An aspartate on a loop stood out in the otherwise largely nonpolar site on the target, a DUF4160 domain-containing protein from Gammaproteobacteria. The binder was a nanobody, numbered here sequentially along its chain. All structures and effects on binding were computational predictions, not measurements.

Target: MPASIVSPPVFLSSAMVALVQWLHYTVPMPTISRLQNCTITMYAADHQPPHFHVRMRDGREALIVIDTLSVLSGSIKPRELAEALAWAGANIPTLTAKWQELNP

Starting nanobody: EVQLVESGGGLVQAGGSLRLSCAASGSISVILITRWYRQAPGKQRELVASIYSGGYTRYVDSVKGRFTISRDNAENTLYLQMNSLKPEDTAVYYCWDFILSDGIEDYWGQGTQVTVSS

A model of the two together, with the target as the first chain:
Amino acid sequence: MPASIVSPPVFLSSAMVALVQWLHYTVPMPTISRLQNCTITMYAADHQPPHFHVRMRDGREALIVIDTLSVLSGSIKPRELAEALAWAGANIPTLTAKWQELNP
Amino acid sequence: EVQLVESGGGLVQAGGSLRLSCAASGSISVILITRWYRQAPGKQRELVASIYSGGYTRYVDSVKGRFTISRDNAENTLYLQMNSLKPEDTAVYYCWDFILSDGIEDYWGQGTQVTVSS
Repeated sequence: MPASIVSPPVFLSSAMVALVQWLHYTVPMPTISRLQNCTITMYAADHQPPHFHVRMRDGREALIVIDTLSVLSGSIKPRELAEALAWAGANIPTLTAKWQELNP
Repeated sequence: EVQLVESGGGLVQAGGSLRLSCAASGSISVILITRWYRQAPGKQRELVASIYSGGYTRYVDSVKGRFTISRDNAENTLYLQMNSLKPEDTAVYYCWDFILSDGIEDYWGQGTQVTVSS
């Protein structure tokens, strides 16, 4: 669900200002898939290039570029990313579509 | 180690077809992405087509509808079917594998020449 930023361009009545002010959503990080050893998540309004997050059970995180499946950042060793990368390689259309939905 | 060997290049008239093969040998674990690149004389190497482990394919606009990337998992062989060839397709074609093993590694073939005469 996209959120609107508060900043009305014209004078409005008090009731209209309240109506224009938006629910300020904390940008969710939806879970794309829960795997045996990690979860695949993605932020809305995130930076380029298109990427997803791998979150390990111990709290470590890595960012993976969707197109190349290369590590953008993070300290998780590649062998611990095996499940996530194997899943991602089989699910590129899902990841691409979700990126477009969250980052139009 | 993995070795990639391209074959199937040659000379063909415009409008013709070629099928390139890329045979992979060695200790192969999980191939996440395979790609064909090409490099014309004096130009930078450019991406032509990709196939991901799940079978999803992508192509550069200039070859869409003319080229088809595919993979024979039983033979560990990647193919590029090239139809309706044009002189601008003239280049050395390289295959590239992005492999998950104990780490993440990429491998290049040595290339095969494709020449399209007008």

The site comprised the target's loop from Ile66 to Val71, including that aspartate, Asp67, and helical residues from Pro78 to Pro93. Each mutant was made from the current lead, initially the starting nanobody, and compared with it.

## Mutant 1: Phe98 to Asp

Due to the mutation of Phe98 to Asp in CDR3, the predicted interaction was undermined. The ring had rested against target Leu69, which Asp only grazed, suggesting that a small charged group suited this surface poorly. The binder shifted, and its Arg35 lost a hydrogen bond to the backbone of target Asp67.

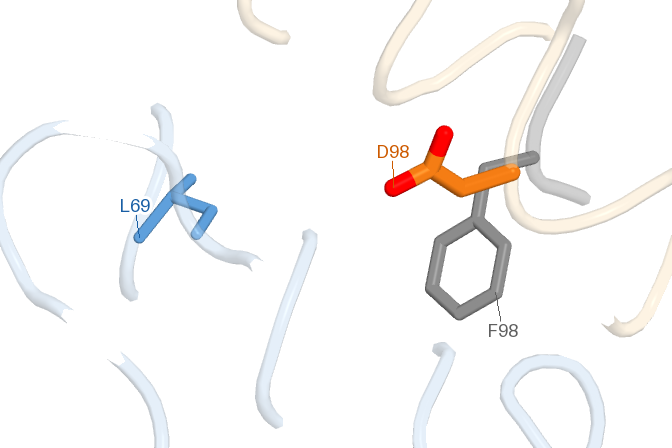
Phe98 to Asp beside target Leu69, with the old binder overlaid on the new pose (old side chain gray, new orange, target blue). The close-ups each come from a single predicted structure, whose polar contacts are dashed; only those that persist from model to model count as bonds in the text.

## Mutant 2: Leu32 to Asp, Ser53 to Arg

Carrying Leu32 to Asp (CDR1) and Ser53 to Arg (CDR2), the binder was predicted to attach far less firmly. Leu32 had contacted target Leu85, and Ser53 had hydrogen-bonded to the backbone of target Gly89. No reliable complex emerged, and either new charge could have been responsible.

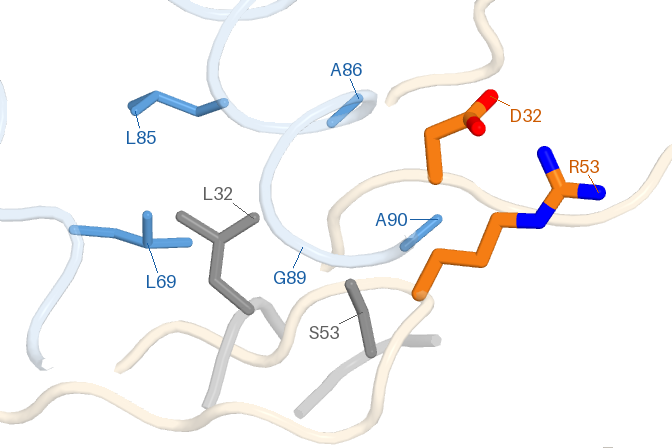
Leu32 to Asp and Ser53 to Arg, with target Leu85 and Gly89.

## Mutant 3: Tyr52 to Met

For Tyr52 to Met in CDR2, modelled binding deteriorated sharply. Tyr52 had hydrogen-bonded to the side chain and backbone of target Asp67 while lying against Asp67 and Ile92. Met offered neither ring nor hydroxyl, which may explain why the binder could not be placed reliably.

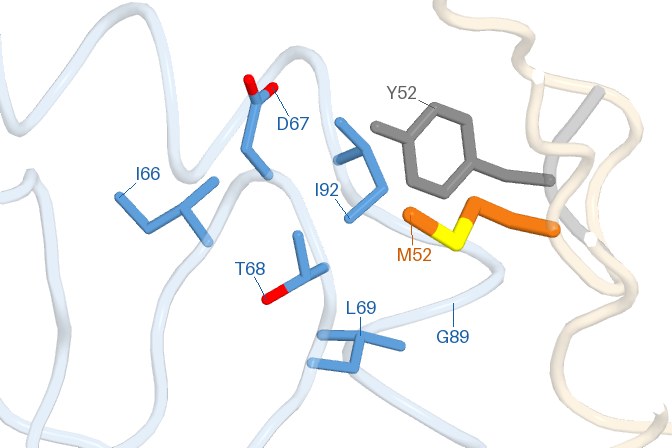
Tyr52 to Met, with target Asp67 and Ile92.

## Mutant 4: Ser53 to Glu, Tyr56 to Arg

Ser53 to Glu and Tyr56 to Arg, both in CDR2, left the binder with much weaker predicted binding. Charges replaced the serine bonded to target Gly89 and the ring covering target Ile92 and Pro93. The pose became uncertain, and the two effects were inseparable.

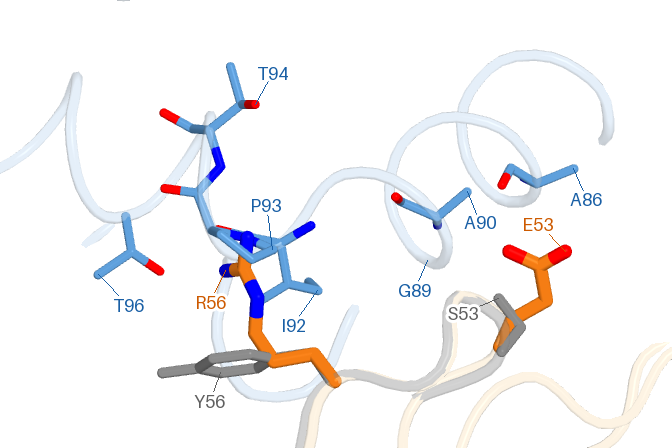
Ser53 to Glu and Tyr56 to Arg, overlaid on the earlier pose, with target Gly89, Ile92 and Pro93.

## Mutant 5: Leu100 to Phe

With Leu100 changed to Phe in CDR3, computed affinity decreased greatly. Both side chains touched target Ala82 and Leu85, so the contacts did not explain the loss. The rigid ring may have fitted the helix less well.

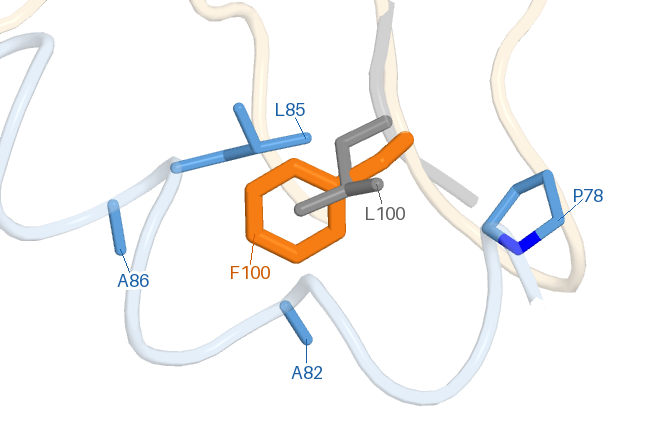
Leu100 to Phe, with target Ala82 and Leu85.

## Mutant 6: Arg35 to His, Tyr52 to Asn

Changing Arg35 to His (CDR1) and Tyr52 to Asn made the modelled hold far looser, with no dependable pose. Arg35 had formed a salt bridge with target Asp67 and a hydrogen bond to its backbone. Shortening both this residue and Tyr52 probably left Asp67 poorly engaged.

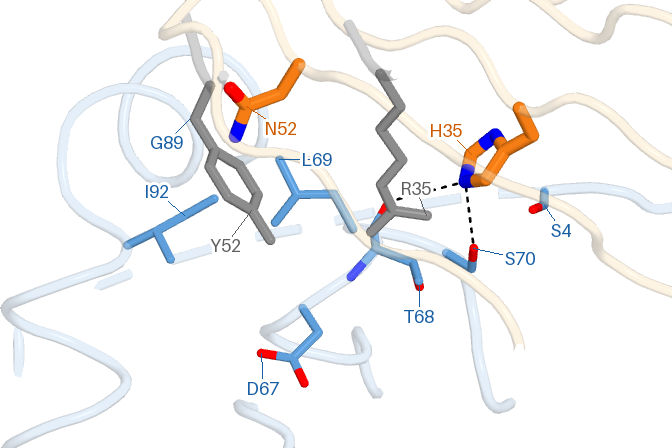
Arg35 to His and Tyr52 to Asn, with target Asp67 and Ile92.

## Mutant 7: Gly54 to Met, Asp102 to Arg

Due to Gly54 to Met (CDR2) and Asp102 to Arg (CDR3), the predicted interaction was severely undermined, leaving no credible complex. Gly54 had bonded backbone to backbone with target Gly89, and Asp102 had brushed target Arg79. Crowding at the former or repulsion at the latter was plausible.

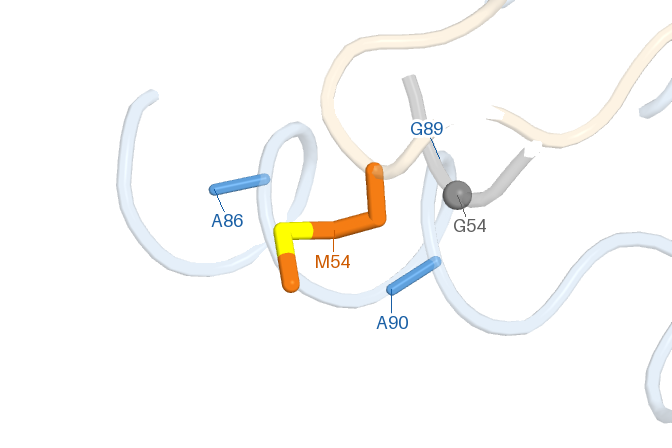
Gly54 to Met, with target Ala86, Gly89 and Ala90.

## Mutant 8: Ile104 to Leu

Carrying Ile104 to Leu in CDR3, the binder was expected to attach more firmly, and it became the current lead. Ile had touched target Pro78 and Leu85. Leu kept Leu85, binder Leu100 picked up Pro78, and binder Ser53 lost its bond to Gly89. Moving the side chain's branch point may have let CDR3 settle better.

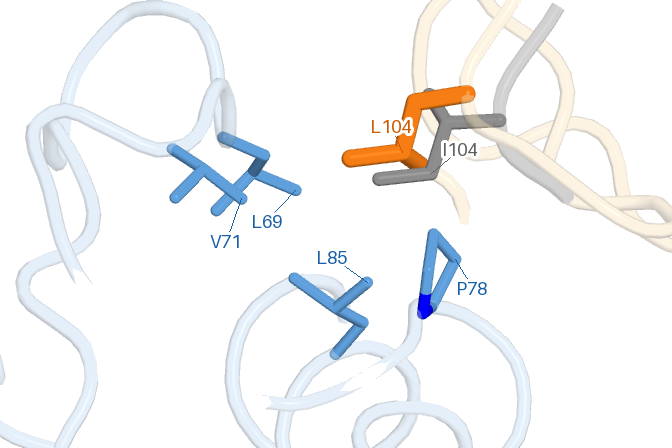
Ile104 to Leu, with target Pro78 and Leu85.

## Mutant 9: Tyr52 to Thr

For Tyr52 to Thr, predicted binding deteriorated steeply, and the pose was unresolved. Thr retained a hydroxyl but was probably too short to span target Asp67 and Ile92 as Tyr had.

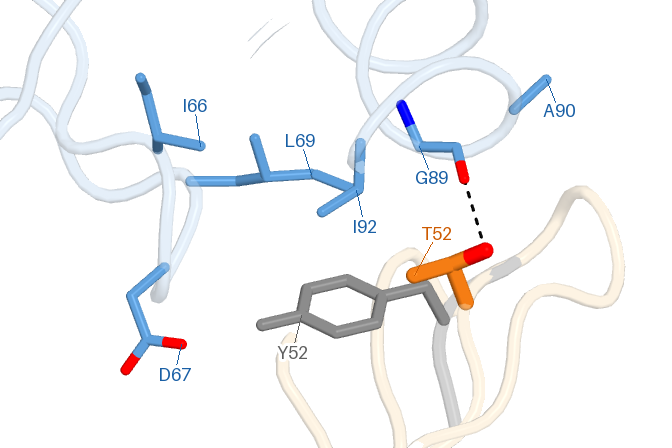
Tyr52 to Thr, with target Asp67 and Ile92.

## Mutant 10: Ile33 to Asp, Asp102 to Ile

Ile33 to Asp (CDR1) and Asp102 to Ile left the binder gripping much less tightly in the model, without a trustworthy pose. Ile33 had lain against target Thr68 and Leu69, and Asp102 in the current lead formed a salt bridge with target Arg79. Adding negative charge near target Asp67, removing that bridge, or both could have been costly.

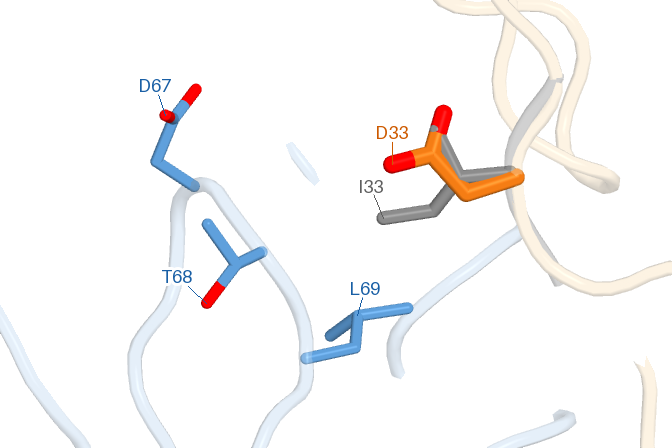
Ile33 to Asp, overlaid on the earlier pose, with target Asp67, Thr68 and Leu69.

## Mutant 11: Leu104 to Phe

With Leu104 changed to Phe, computed affinity was roughly maintained. The ring reached target Val71 and Pro78 as well as Leu85, but binder Leu100 lost Leu85, perhaps offsetting the gain. The current lead kept Leu104.

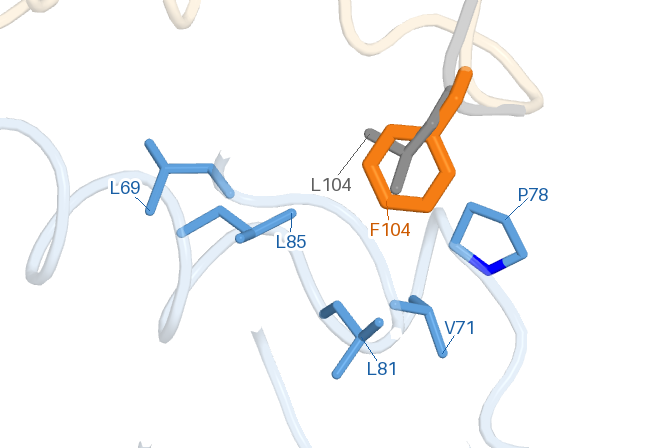
Leu104 to Phe, with target Val71, Pro78 and Leu85.

## Mutant 12: Gly54 to Ile, Leu104 to Lys

Changing Gly54 to Ile and Leu104 to Lys made the predicted hold much looser, and no placement was convincing. Ile added bulk where the binder's backbone had met target Gly89, while Lys put charge where Leu had met target Leu85. Neither mutation was tested alone.

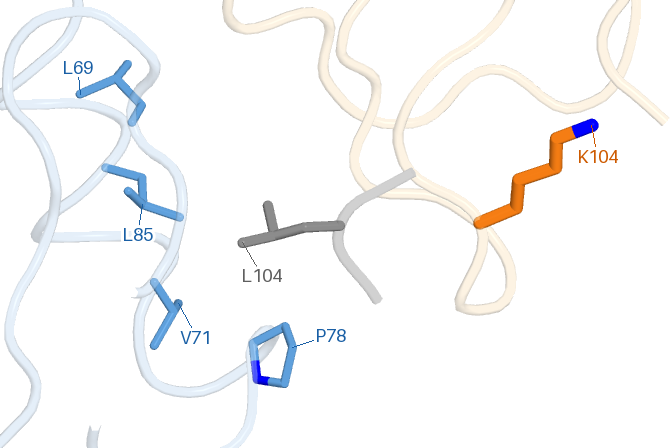
Leu104 to Lys, overlaid on the earlier pose, with target Val71, Pro78 and Leu85.

## Mutant 13: Leu104 to Trp

Due to Leu104 to Trp, the modelled interaction was greatly undermined. Trp extended beyond target Leu85 to Val71, Pro78 and Leu81, and binder Arg58 gained a hydrogen bond to target Thr96. These additions did not explain the decline, although Trp may have exceeded the space that accommodated Phe.

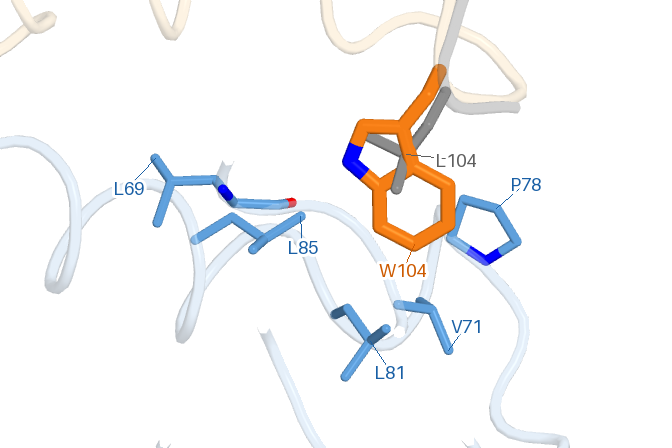
Leu104 to Trp, with target Val71, Pro78, Leu81 and Leu85.

## Mutant 14: Ser29 to Gly, Arg58 to Lys

Carrying Ser29 to Gly (CDR1) and Arg58 to Lys (CDR2), the binder was predicted to attach more firmly, and both mutations entered the current lead. Position 29 made no lasting target contact either way, Lys58 preserved Arg's salt bridge with target Asp67, and binder Leu100 lost target Leu85. The contacts did not account for the gain, and neither mutation could be credited alone.

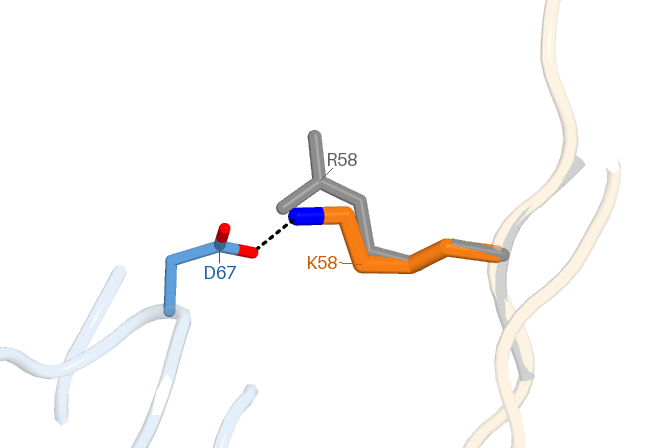
Arg58 to Lys, with target Asp67.

## Mutant 15: Ser53 to Phe, Leu100 to Pro

For Ser53 to Phe and Leu100 to Pro, computed binding deteriorated drastically, with no reliable pose. Ser53 had skimmed target Ala86, Gly89 and Ala90, and Leu100 had contacted target Pro78 and Ala82. Phe may have crowded the helix, or Pro distorted CDR3.

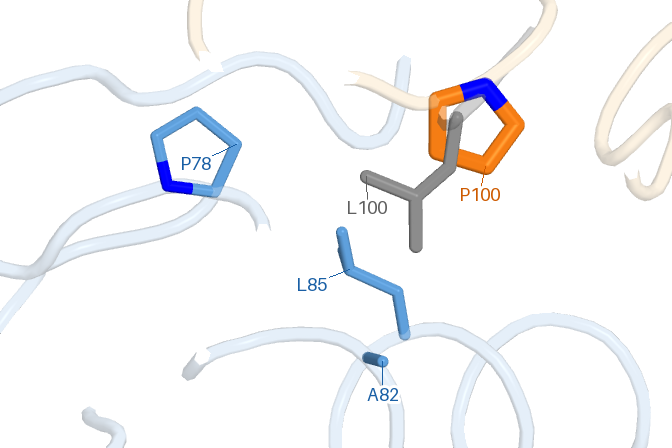
Leu100 to Pro, overlaid on the earlier pose, with target Pro78, Ala82 and Leu85.

## Mutant 16: Ser53 to Thr, Phe98 to Leu

Ser53 to Thr and Phe98 to Leu left the binder with far weaker expected binding. Thr53 gained contact and a backbone hydrogen bond with target Gly89. However, Leu98 only grazed target Thr68 and Leu69, whereas Phe had covered Leu69 and Ser70, and binder Tyr52 no longer lay against Asp67. Losing the ring was a plausible cause, as in mutant 1, but was not isolated here.

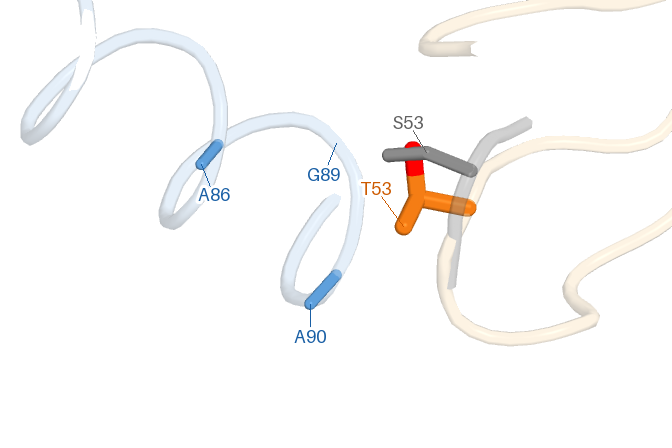
Ser53 to Thr, with target Ala86, Gly89 and Ala90.

## Mutant 17: Gly103 to Asp

With Gly103 changed to Asp in CDR3, predicted affinity was about maintained. Both residues merely brushed target Pro78, suggesting a peripheral position. The mutation was not retained.

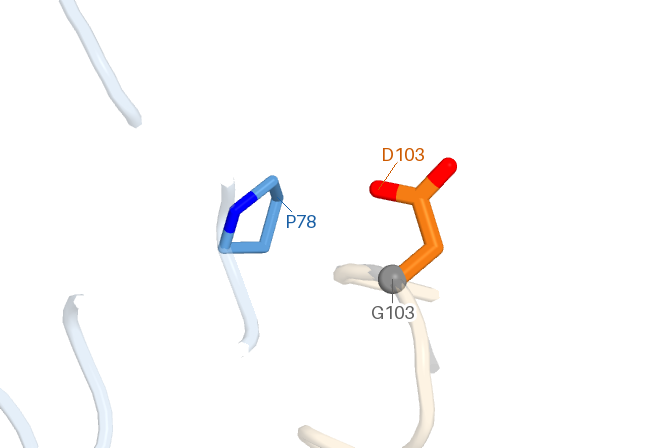
Gly103 to Asp, with target Pro78.

## Preferences of the site

The best design was mutant 14, which combined Ser29 to Gly, Arg58 to Lys and Ile104 to Leu. It had a confidently modelled interface and better predicted binding than the starting nanobody.

Final nanobody: EVQLVESGGGLVQAGGSLRLSCAASGSIGVILITRWYRQAPGKQRELVASIYSGGYTKYVDSVKGRFTISRDNAENTLYLQMNSLKPEDTAVYYCWDFILSDGLEDYWGQGTQVTVSS

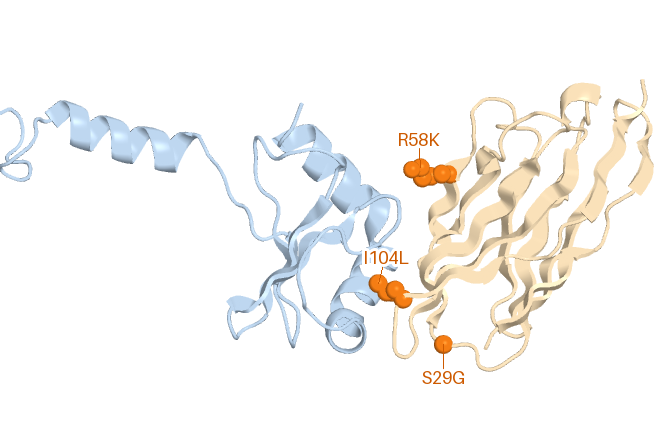
The final complex, with the target pale blue, the binder pale orange and side chains differing from the start as orange spheres.

The predictions favored surrounding target Asp67 with the binder's Tyr52 and positive charges at 35 and 58. Tyr52 had the clearest support, since both single replacements were very costly. Nonpolar contacts flanked this center: binder Ile33 and Phe98 on the target's Leu69 loop, Tyr56 on Ile92 and Pro93, and leucines at 32, 100 and 104 along the helix from Pro78 to Leu85. Binder Gly54 met the backbone of target Gly89, and Asp102 paired with target Arg79, although the evidence for these two, and for positions 32, 33, 35 and 56, came only from double mutants.

The predictions argued against charge at the nonpolar contacts and, less conclusively, against bulk at binder positions 53 and 54. They also disfavored oversized side chains against the helix: position 100 preferred Leu to Phe, and position 104 accepted Leu or Phe but not Trp.